A minibinder against a DUF4140 domain-containing protein, worked one question at a time

The target is a DUF4140 domain-containing protein from Aurantimonas coralicida; the stretch used here may be one domain of it.

Target sequence: MTTKRIISLALLVFVAWATNAWADHLRIVFTRGEGSVSIVGPAPEFVARFPTEADALAAILAMDVPANAIDVEIVDKATIPTDHWFRNAWTRAVGGGPIDIDMAKARVIQAQKIEIARRLEIDLLRNEENKARLKGQTANADRHATDRTALEAMNFGAIAASITGAANPTALRAIWPAGLPPQDSR

The binder is a minibinder of 70 residues, and every variant descends from this one.

Starting binder sequence: MPPPEFRYFEIYGGPPGYEASVKRYAAYVKSLKDPKDKKKVLKNLKKLLKDDDLTKKEYKEIIKEIKKRM

Structure prediction before any mutation:
Amino acid sequence: MTTKRIISLALLVFVAWATNAWADHLRIVFTRGEGSVSIVGPAPEFVARFPTEADALAAILAMDVPANAIDVEIVDKATIPTDHWFRNAWTRAVGGGPIDIDMAKARVIQAQKIEIARRLEIDLLRNEENKARLKGQTANADRHATDRTALEAMNFGAIAASITGAANPTALRAIWPAGLPPQDSR
Amino acid sequence: MPPPEFRYFEIYGGPPGYEASVKRYAAYVKSLKDPKDKKKVLKNLKKLLKDDDLTKKEYKEIIKEIKKRM
Repeated sequence: MTTKRIISLALLVFVAWATNAWADHLRIVFTRGEGSVSIVGPAPEFVARFPTEADALAAILAMDVPANAIDVEIVDKATIPTDHWFRNAWTRAVGGGPIDIDMAKARVIQAQKIEIARRLEIDLLRNEENKARLKGQTANADRHATDRTALEAMNFGAIAASITGAANPTALRAIWPAGLPPQDSR
Repeated sequence: MPPPEFRYFEIYGGPPGYEASVKRYAAYVKSLKDPKDKKKVLKNLKKLLKDDDLTKKEYKEIIKEIKKRM
């Protein structure tokens, strides 16, 4: 009983603080001429100049969205994906609508991210191996060399097959070979 | 009417758009003369990160650009 009351009071205080943050609900979404998706949000200082957030967005739409923008919509920001891993593959249907992921582009992006991460990690491990050998730290140098050699021997055919077989963005992002640095480094 | 940097922020779904947003936001913060305004905008930038309107990498790059030649 007492613990539940304390938690309820903390939630009430947290909700009061979040009320000021909730004035930030709206975004303008549009498609650029080359097909990429852009999102425009109101600066909080600008929103404060208007009776409502919607009024601020209407002003921004009139002044700041490019004249050649395609399928312009004002949406709740909750409809915008929070995972930006495949943001460069974001797409929208002709006529507008929710942001989706072009799986063909996303597969290319995933393959590129793996290869970039692999090349960078191989370089890092080679440098760490060389430093360890110069210091006479043979065990450390051999560990770095083992890890580097495993990345150099990466089975590209198997990875490509997995990428091709991934049915959705969650499954595609999960394809992250052992030995690479964590994906959250983006 | 205030300049664009005081009106909106932009998130691009492509590489050119990403770089443009980072540079525009950094230029906006650098242009602020009142320390109170600068502090408020930096707080709002942290809010954008918390709300997933920015990635962690984008936030770090904006901060890095702001500190460049300050």

The target site combines strands, helices and loops. Its strand residues include Arg27, Arg32 and the run from Ser36 to Pro42. Nearby helices supply Glu45, Phe46, Met63, Asp64 and Arg87, and loops add Asp24, His84 and Trp90. The surface is therefore mixed: greasy patches lie beside positive and negative charges.

Everything below, structures and outcomes alike, is computed by a structure prediction model, and no experiment has checked it. Each variant is compared with the current lead, which at first is the starting binder. The model does not settle on a position for that binder, so its contacts are unknown.

Problem: Glu10 sits in the binder's first strand. Could E10D weaken the interaction with the target?

Solution: Yes, it likely weakens it, and the starting binder remains the current lead. The mutation keeps the negative charge but shortens the side chain. Neither version has a dependable predicted placement, so the contacts cannot explain the loss.

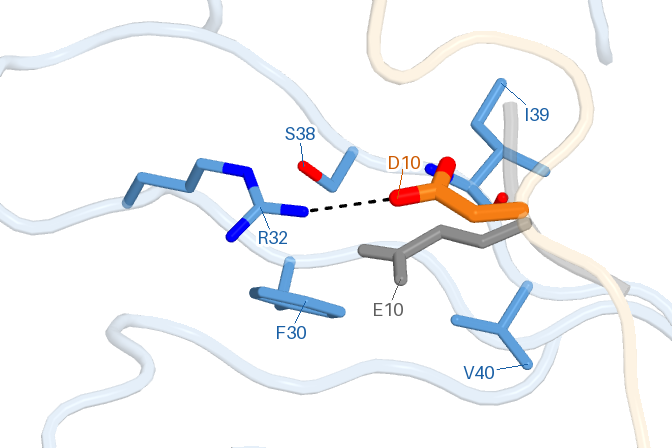
Close-up of E10D, with the old side chain in gray, the new one in orange and target residues Phe30, Arg32, Ser38, Ile39 and Val40 in blue. These views use one predicted model apiece and draw its polar contacts as dashes; the description keeps to bonds found in a majority of the models.

Problem: Gly13 lies in the loop after that strand. Where does the G13N variant land relative to the current lead?

Solution: On par, by prediction, so the mutation is not carried forward. The model now places the binder, with Asn13 against the target's Ser36, Arg87 and Asn88. Its backbone hydrogen-bonds with the backbone of Val37, and its side chain reaches backbone groups of Val37 and Trp90. Asparagine's polar side chain can make such bonds while glycine has none, but without a starting position to compare, these contacts cannot be counted as gains.

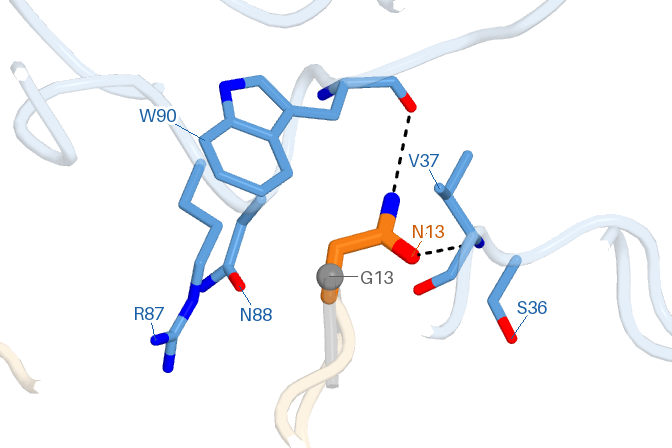
Close-up of G13N beside target residues Ser36, Val37, Arg87, Asn88 and Trp90.

Problem: Phe9 is in the first strand and Val41 in the second helix. Is binding gained or reduced with F9N/V41Y?

Solution: Reduced, the model predicts, and the lead stays as it was. One mutation swaps a greasy aromatic for a polar side chain; the other puts a bulky aromatic in place of a small greasy one. No reliable contacts are available before or after, and the pair was tried together, so neither mutation can be singled out.

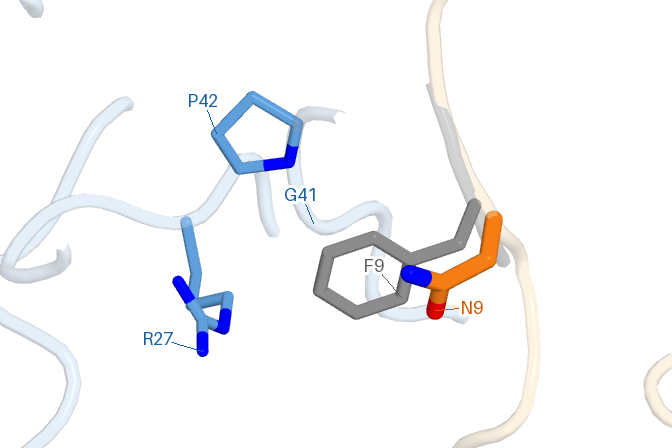
Close-up of F9N beside target residues Arg27, Gly41 and Pro42.

Problem: Tyr12 is in the first strand and Lys56 in the third helix. Is Y12H/K56E likely to make the binder stickier toward the target?

Solution: No, predicted binding is likely unchanged, and neither mutation is kept. His12 rests on the target's Arg32, hydrogen-bonds to Ser36 and uses its backbone to bond to Arg87. Glu56, however, comes near the target's Asp184, and two negative charges repel. That may offset something useful, though the starting contacts are unknown.

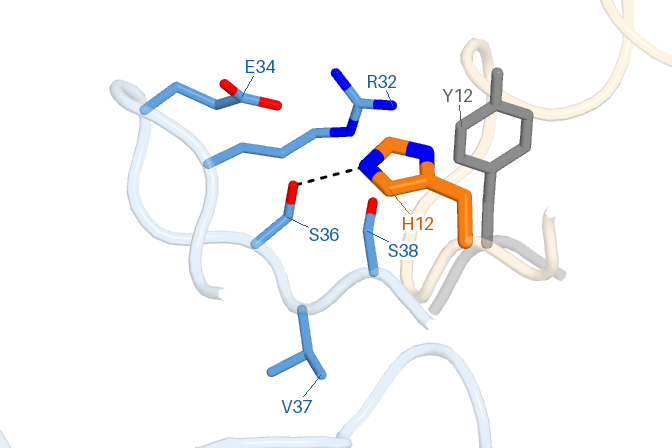
Close-up of Y12H beside target residues Arg32, Glu34, Ser36, Val37 and Ser38.

Problem: Three neighbors change at once, two at the end of the first strand and one in the loop beyond. Does I11Y/Y12F/G13N weaken or strengthen binding to the target?

Solution: It strengthens it, by prediction, and all three mutations carry forward in a new current lead. Tyr11 pairs backbone to backbone with the target's Ile39 and lies against Ile39, His84, Arg87 and Trp90. Phe12 makes a backbone hydrogen bond to Arg87, while Asn13 sits on Ser36 and its side chain bonds to the backbone of Val37. A large aromatic at position 11 may suit this mixed surface, but the three changes are not separated here.

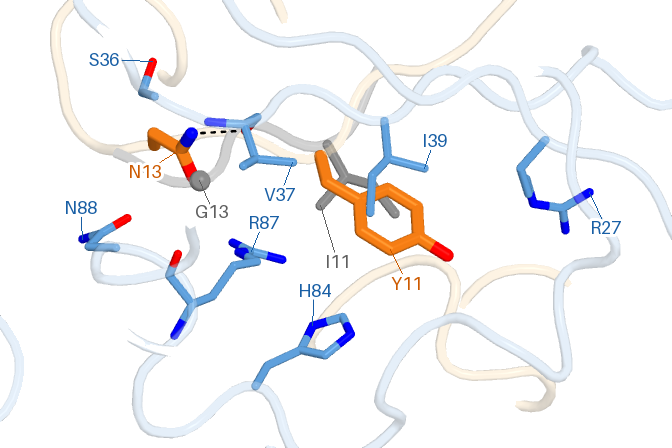
Close-up of I11Y and G13N beside target residues Arg27, Ser36, Val37, Ile39, His84, Arg87 and Asn88.

Problem: Arg7 is in the loop before the first strand. Could R7W weaken the interaction with the target?

Solution: Yes, it likely weakens it, so Arg7 stays. In the lead, Arg7 forms a salt bridge with the target's Asp64, rests on Phe46 and Met63, and pairs through its backbone with Ala43. With Trp7 the model no longer commits to a position. A likely factor is charge: tryptophan is large and greasy but cannot form a salt bridge with Asp64.

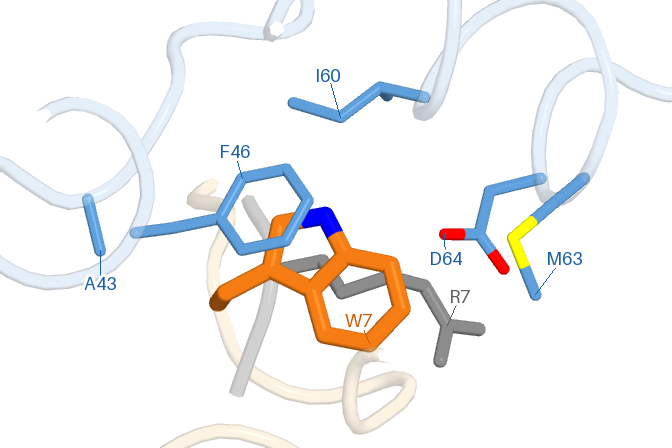
Close-up of R7W beside target residues Ala43, Phe46, Ile60, Met63 and Asp64.

Problem: Tyr11, in the first strand, is now part of the lead. Where does the Y11M variant land relative to it?

Solution: Below it, according to the prediction, and Tyr11 is retained. Tyr11 had pairing with the target's Ile39 and a broad contact with Ile39, His84, Arg87 and Trp90. Once Met11 replaces it, no trustworthy placement remains. Methionine is greasy but not aromatic, which may matter beside His84 and Trp90.

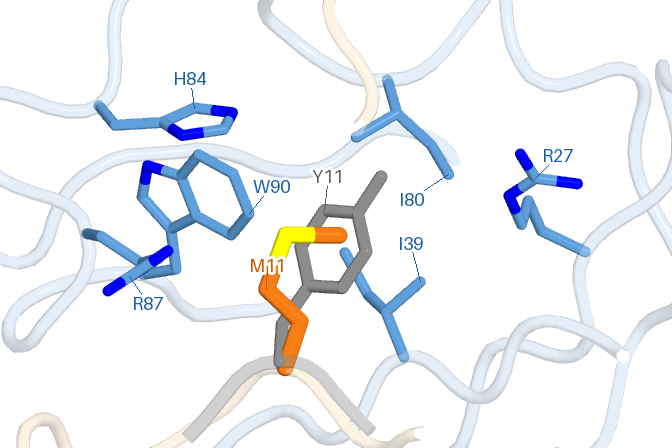
Close-up of Y11M beside target residues Arg27, Ile39, Ile80, His84, Arg87 and Trp90.

Problem: Asp52 is near the end of the second helix. Is binding gained or reduced with D52W?

Solution: Neither; predicted binding is unchanged, and Asp52 stays in the lead. The mutation gives up a salt bridge with the target's Arg186, while the backbone of Trp52 bonds to His84. Around it, binder Asp51 gains a salt bridge with Arg27 and Asp53 settles on His84. Against that, Phe9 leaves Gly41 and Pro42, and Lys47 loses its salt bridge with Asp24. These gains and losses may roughly cancel.

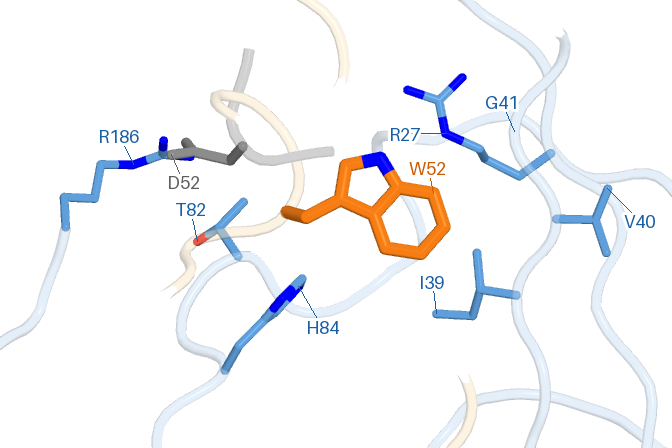
Close-up of D52W beside target residues Arg27, Ile39, Val40, Gly41, Thr82, His84 and Arg186.

Problem: Glu10 is in the first strand and Asp53 in the loop after the second helix. Is E10V/D53G likely to make the binder stickier toward the target?

Solution: Yes, likely stickier in the model's view, and both mutations enter the new current lead. The cost is visible at position 10: Glu10 had a salt bridge with the target's Arg32, a hydrogen bond to Ser38 and contact with Val40, whereas Val10 only grazes Ile39 and Val40. Asp53 had a salt bridge with Arg27 but also sat near Asp24, a like charge. Gly53 removes that repulsion, and binder Asp52 picks up the Arg27 salt bridge. This may help, but the pair alone cannot show which mutation matters.

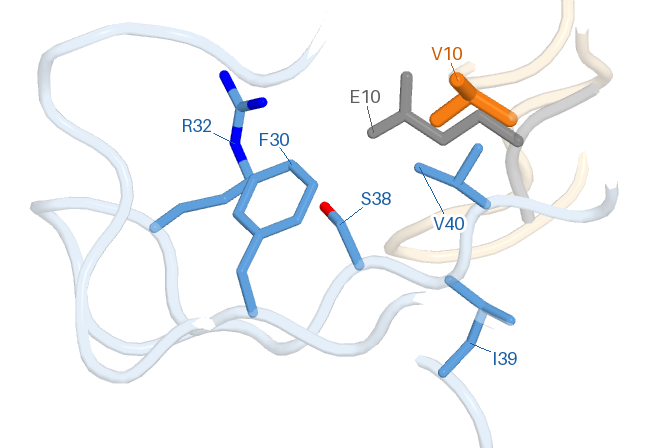
Close-up of E10V beside target residues Phe30, Arg32, Ser38, Ile39 and Val40.

Problem: Leu54 is in the same loop, next to Gly53. Does L54F weaken or strengthen binding to the target?

Solution: It strengthens it, by prediction, and Phe54 joins the current lead. Both side chains rest on the target's His84, so the contact partner does not change. What changes is the character of the contact: phenylalanine is larger and aromatic, which probably suits a histidine better than leucine does.

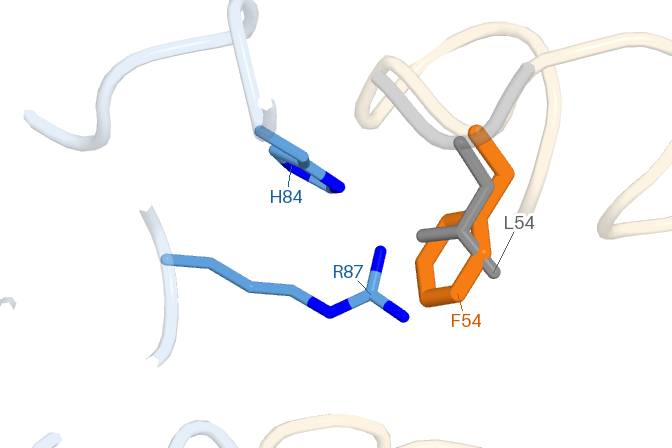
Close-up of L54F beside target residues His84 and Arg87.

Problem: Phe12 is at the end of the first strand. Could F12K weaken the interaction with the target?

Solution: Unlikely; predicted binding should stay similar, and Phe12 is kept. Phe12 lies on the target's Ser38. Lys12 covers Ser38 and Arg32, but brings its positive charge close to that of Arg32. The added contact and the added repulsion may balance.

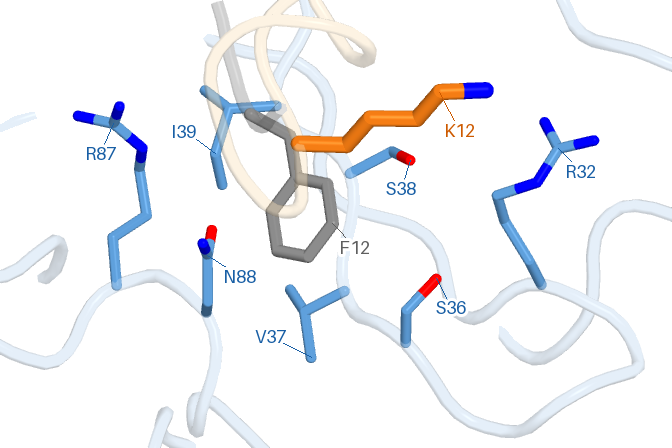
Close-up of F12K beside target residues Arg32, Ser36, Val37, Ser38, Ile39, Arg87 and Asn88.

Problem: The next set touches the leading loop, the first strand and the third helix. Where does the R7Y/Y11F/E58Q variant land relative to the current lead?

Solution: On par, by prediction, and none of the three is adopted. The binder shifts on the target. Tyr7 and Phe11 keep no steady contacts, Gln58 gives up the salt bridge Glu58 had with the target's Arg87, and binder Phe6 leaves Ala43. In partial return, binder Arg24 forms a salt bridge with Asp64, the partner Arg7 used to have. That replacement may soften the loss, but with three mutations and a moved binder, no single change can be judged.

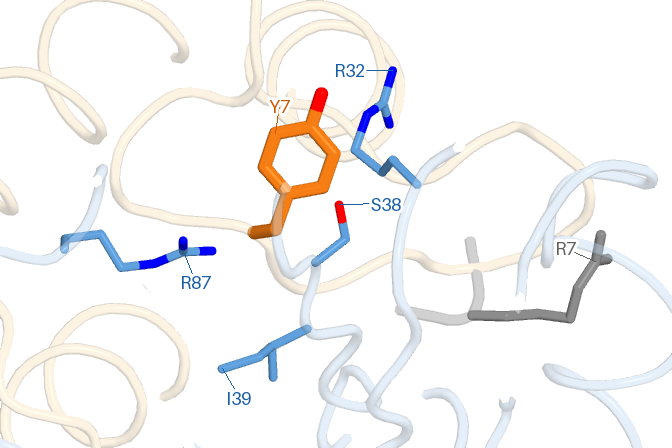
Close-up of R7Y, with the old binder laid onto the new position, beside target residues Arg32, Ser38, Ile39 and Arg87.

Problem: Tyr11 is in the first strand, and Asn44 and Asp52 are in the second helix. Is binding gained or reduced with Y11S/N44S/D52S?

Solution: Reduced, and by a large margin in the prediction, so the lead is unchanged. Ser11 loses the pairing with the target's Ile39 and merely brushes Ser38 and Ile39. Ser44 keeps the hydrogen bond to Glu45 that Asn44 had. Ser52 trades a salt bridge with Arg27 for a hydrogen bond and loses the backbone bond to His84. Binder Val41 also leaves Glu45, though Leu48 gains Pro42. Small, uncharged serines offer less surface and no charge, a plausible reason for the drop, but the three are not separated.

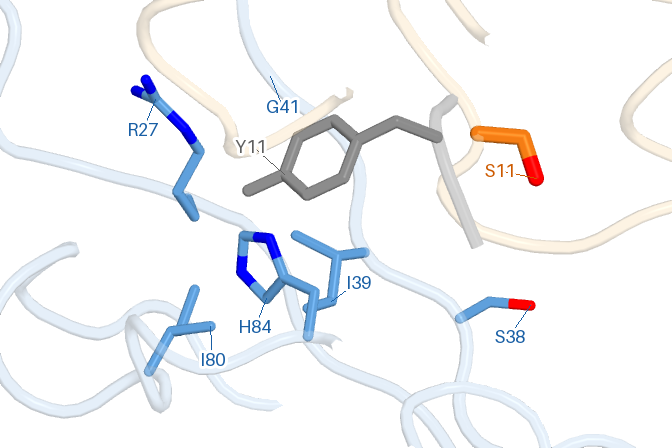
Close-up of Y11S beside target residues Arg27, Ser38, Ile39, Gly41, Ile80 and His84.

Problem: Val41 is in the second helix. Is V41P likely to make the binder stickier toward the target?

Solution: No, likely less sticky, and Val41 remains. Val41 rests on the target's Glu45, while Pro41 scarcely meets it. Proline also tends to disturb helices, so the damage may be to the binder's shape as well as to this one contact.

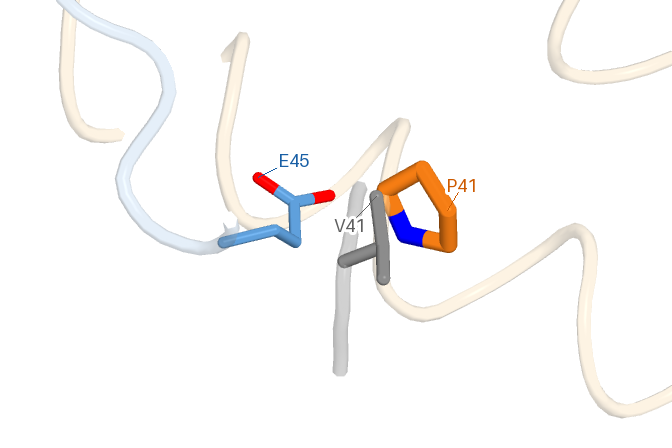
Close-up of V41P beside target residue Glu45.

Problem: Arg7, in the leading loop, is tested alone again. Does R7K weaken or strengthen binding to the target?

Solution: Neither; it holds steady in the prediction, and Arg7 stays. Lys7 keeps the salt bridge with the target's Asp64, the backbone pairing with Ala43 and the contact with Phe46, but loses its touch on Ile60 and Met63. The retained positive charge probably explains why little changes.

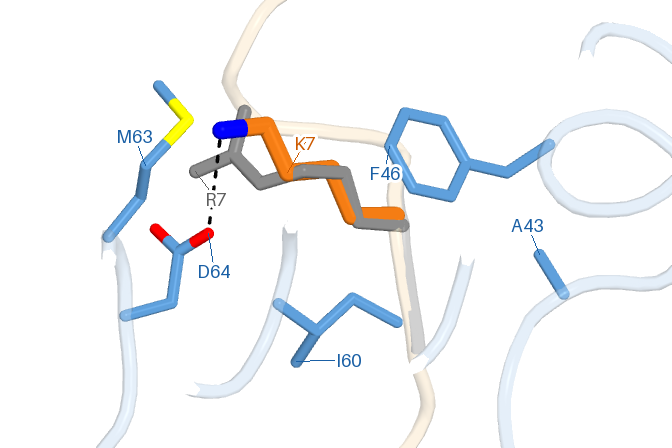
Close-up of R7K beside target residues Ala43, Phe46, Ile60, Met63 and Asp64.

Problem: Val10, in the first strand, came in with D53G. Could V10E weaken the interaction with the target?

Solution: Unlikely; it should strengthen it, and Glu10 returns in the new current lead. Val10 only skims Arg32, Ile39 and Val40 of the target. Glu10 forms a salt bridge with Arg32, hydrogen-bonds to Ser38 and rests on Val40. Opposite charges attract, which probably favors glutamate here. The result also hints that the earlier gain from E10V/D53G did not rest on valine.

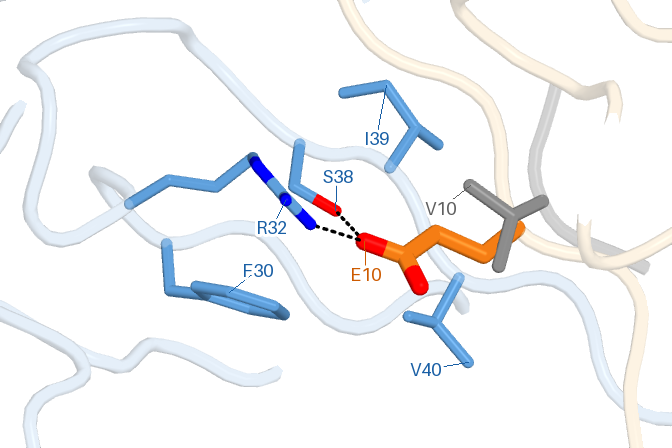
Close-up of V10E beside target residues Phe30, Arg32, Ser38, Ile39 and Val40.

That last lead is the overall best. It is predicted to bind far better than the starting binder, and the model is confident of its position. It differs from the start by I11Y/Y12F/G13N/D53G/L54F, with position 10 back to glutamate.

Final binder sequence: MPPPEFRYFEYFNGPPGYEASVKRYAAYVKSLKDPKDKKKVLKNLKKLLKDDGFTKKEYKEIIKEIKKRM

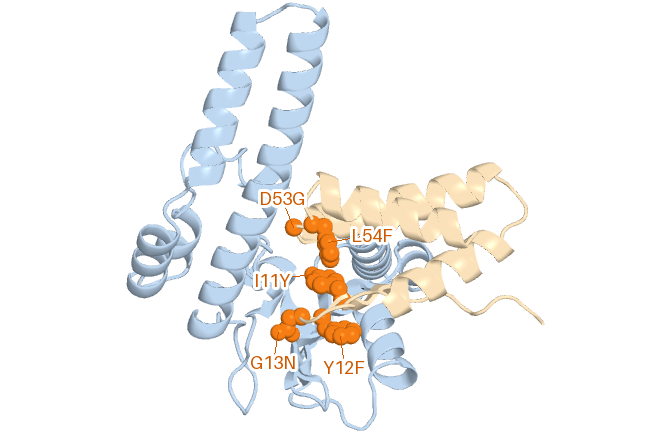
The whole final complex, with the target in pale blue, the binder in pale orange and the side chains that differ from the start as orange spheres.

What does this target want from a binder? The predictions favor a first strand that pairs with the target's strand around Val37 to Gly41, flanked by well-placed charges. At position 7, a positive side chain suits Asp64: arginine and lysine perform alike, while tryptophan does worse. Position 10 favors glutamate, facing Arg32 and Ser38, over valine; aspartate also fell short in the starting binder, for reasons the contacts do not show.

Position 11 favors a large aromatic. Tyrosine does well, methionine does worse, and serine belongs to the variant that falls furthest. Phenylalanine appears only in a mixed variant that holds level, so it remains open. Position 12 is tolerant, since lysine matches phenylalanine there. Asparagine at 13 makes good polar contacts, yet brings no predicted gain by itself.

In the second helix, valine at 41 is better left alone, and proline is best avoided. Asp52 can reach Arg27, but its value is unsettled: tryptophan there held level in an earlier lead. In the loop that follows, an aromatic at 54 suits His84, and glycine at 53 avoids a negative charge near Asp24, though its own share of the gain was never isolated. More broadly, the predictions favor matching each charge with its opposite and keeping broad side chains where the target offers His84 and Trp90.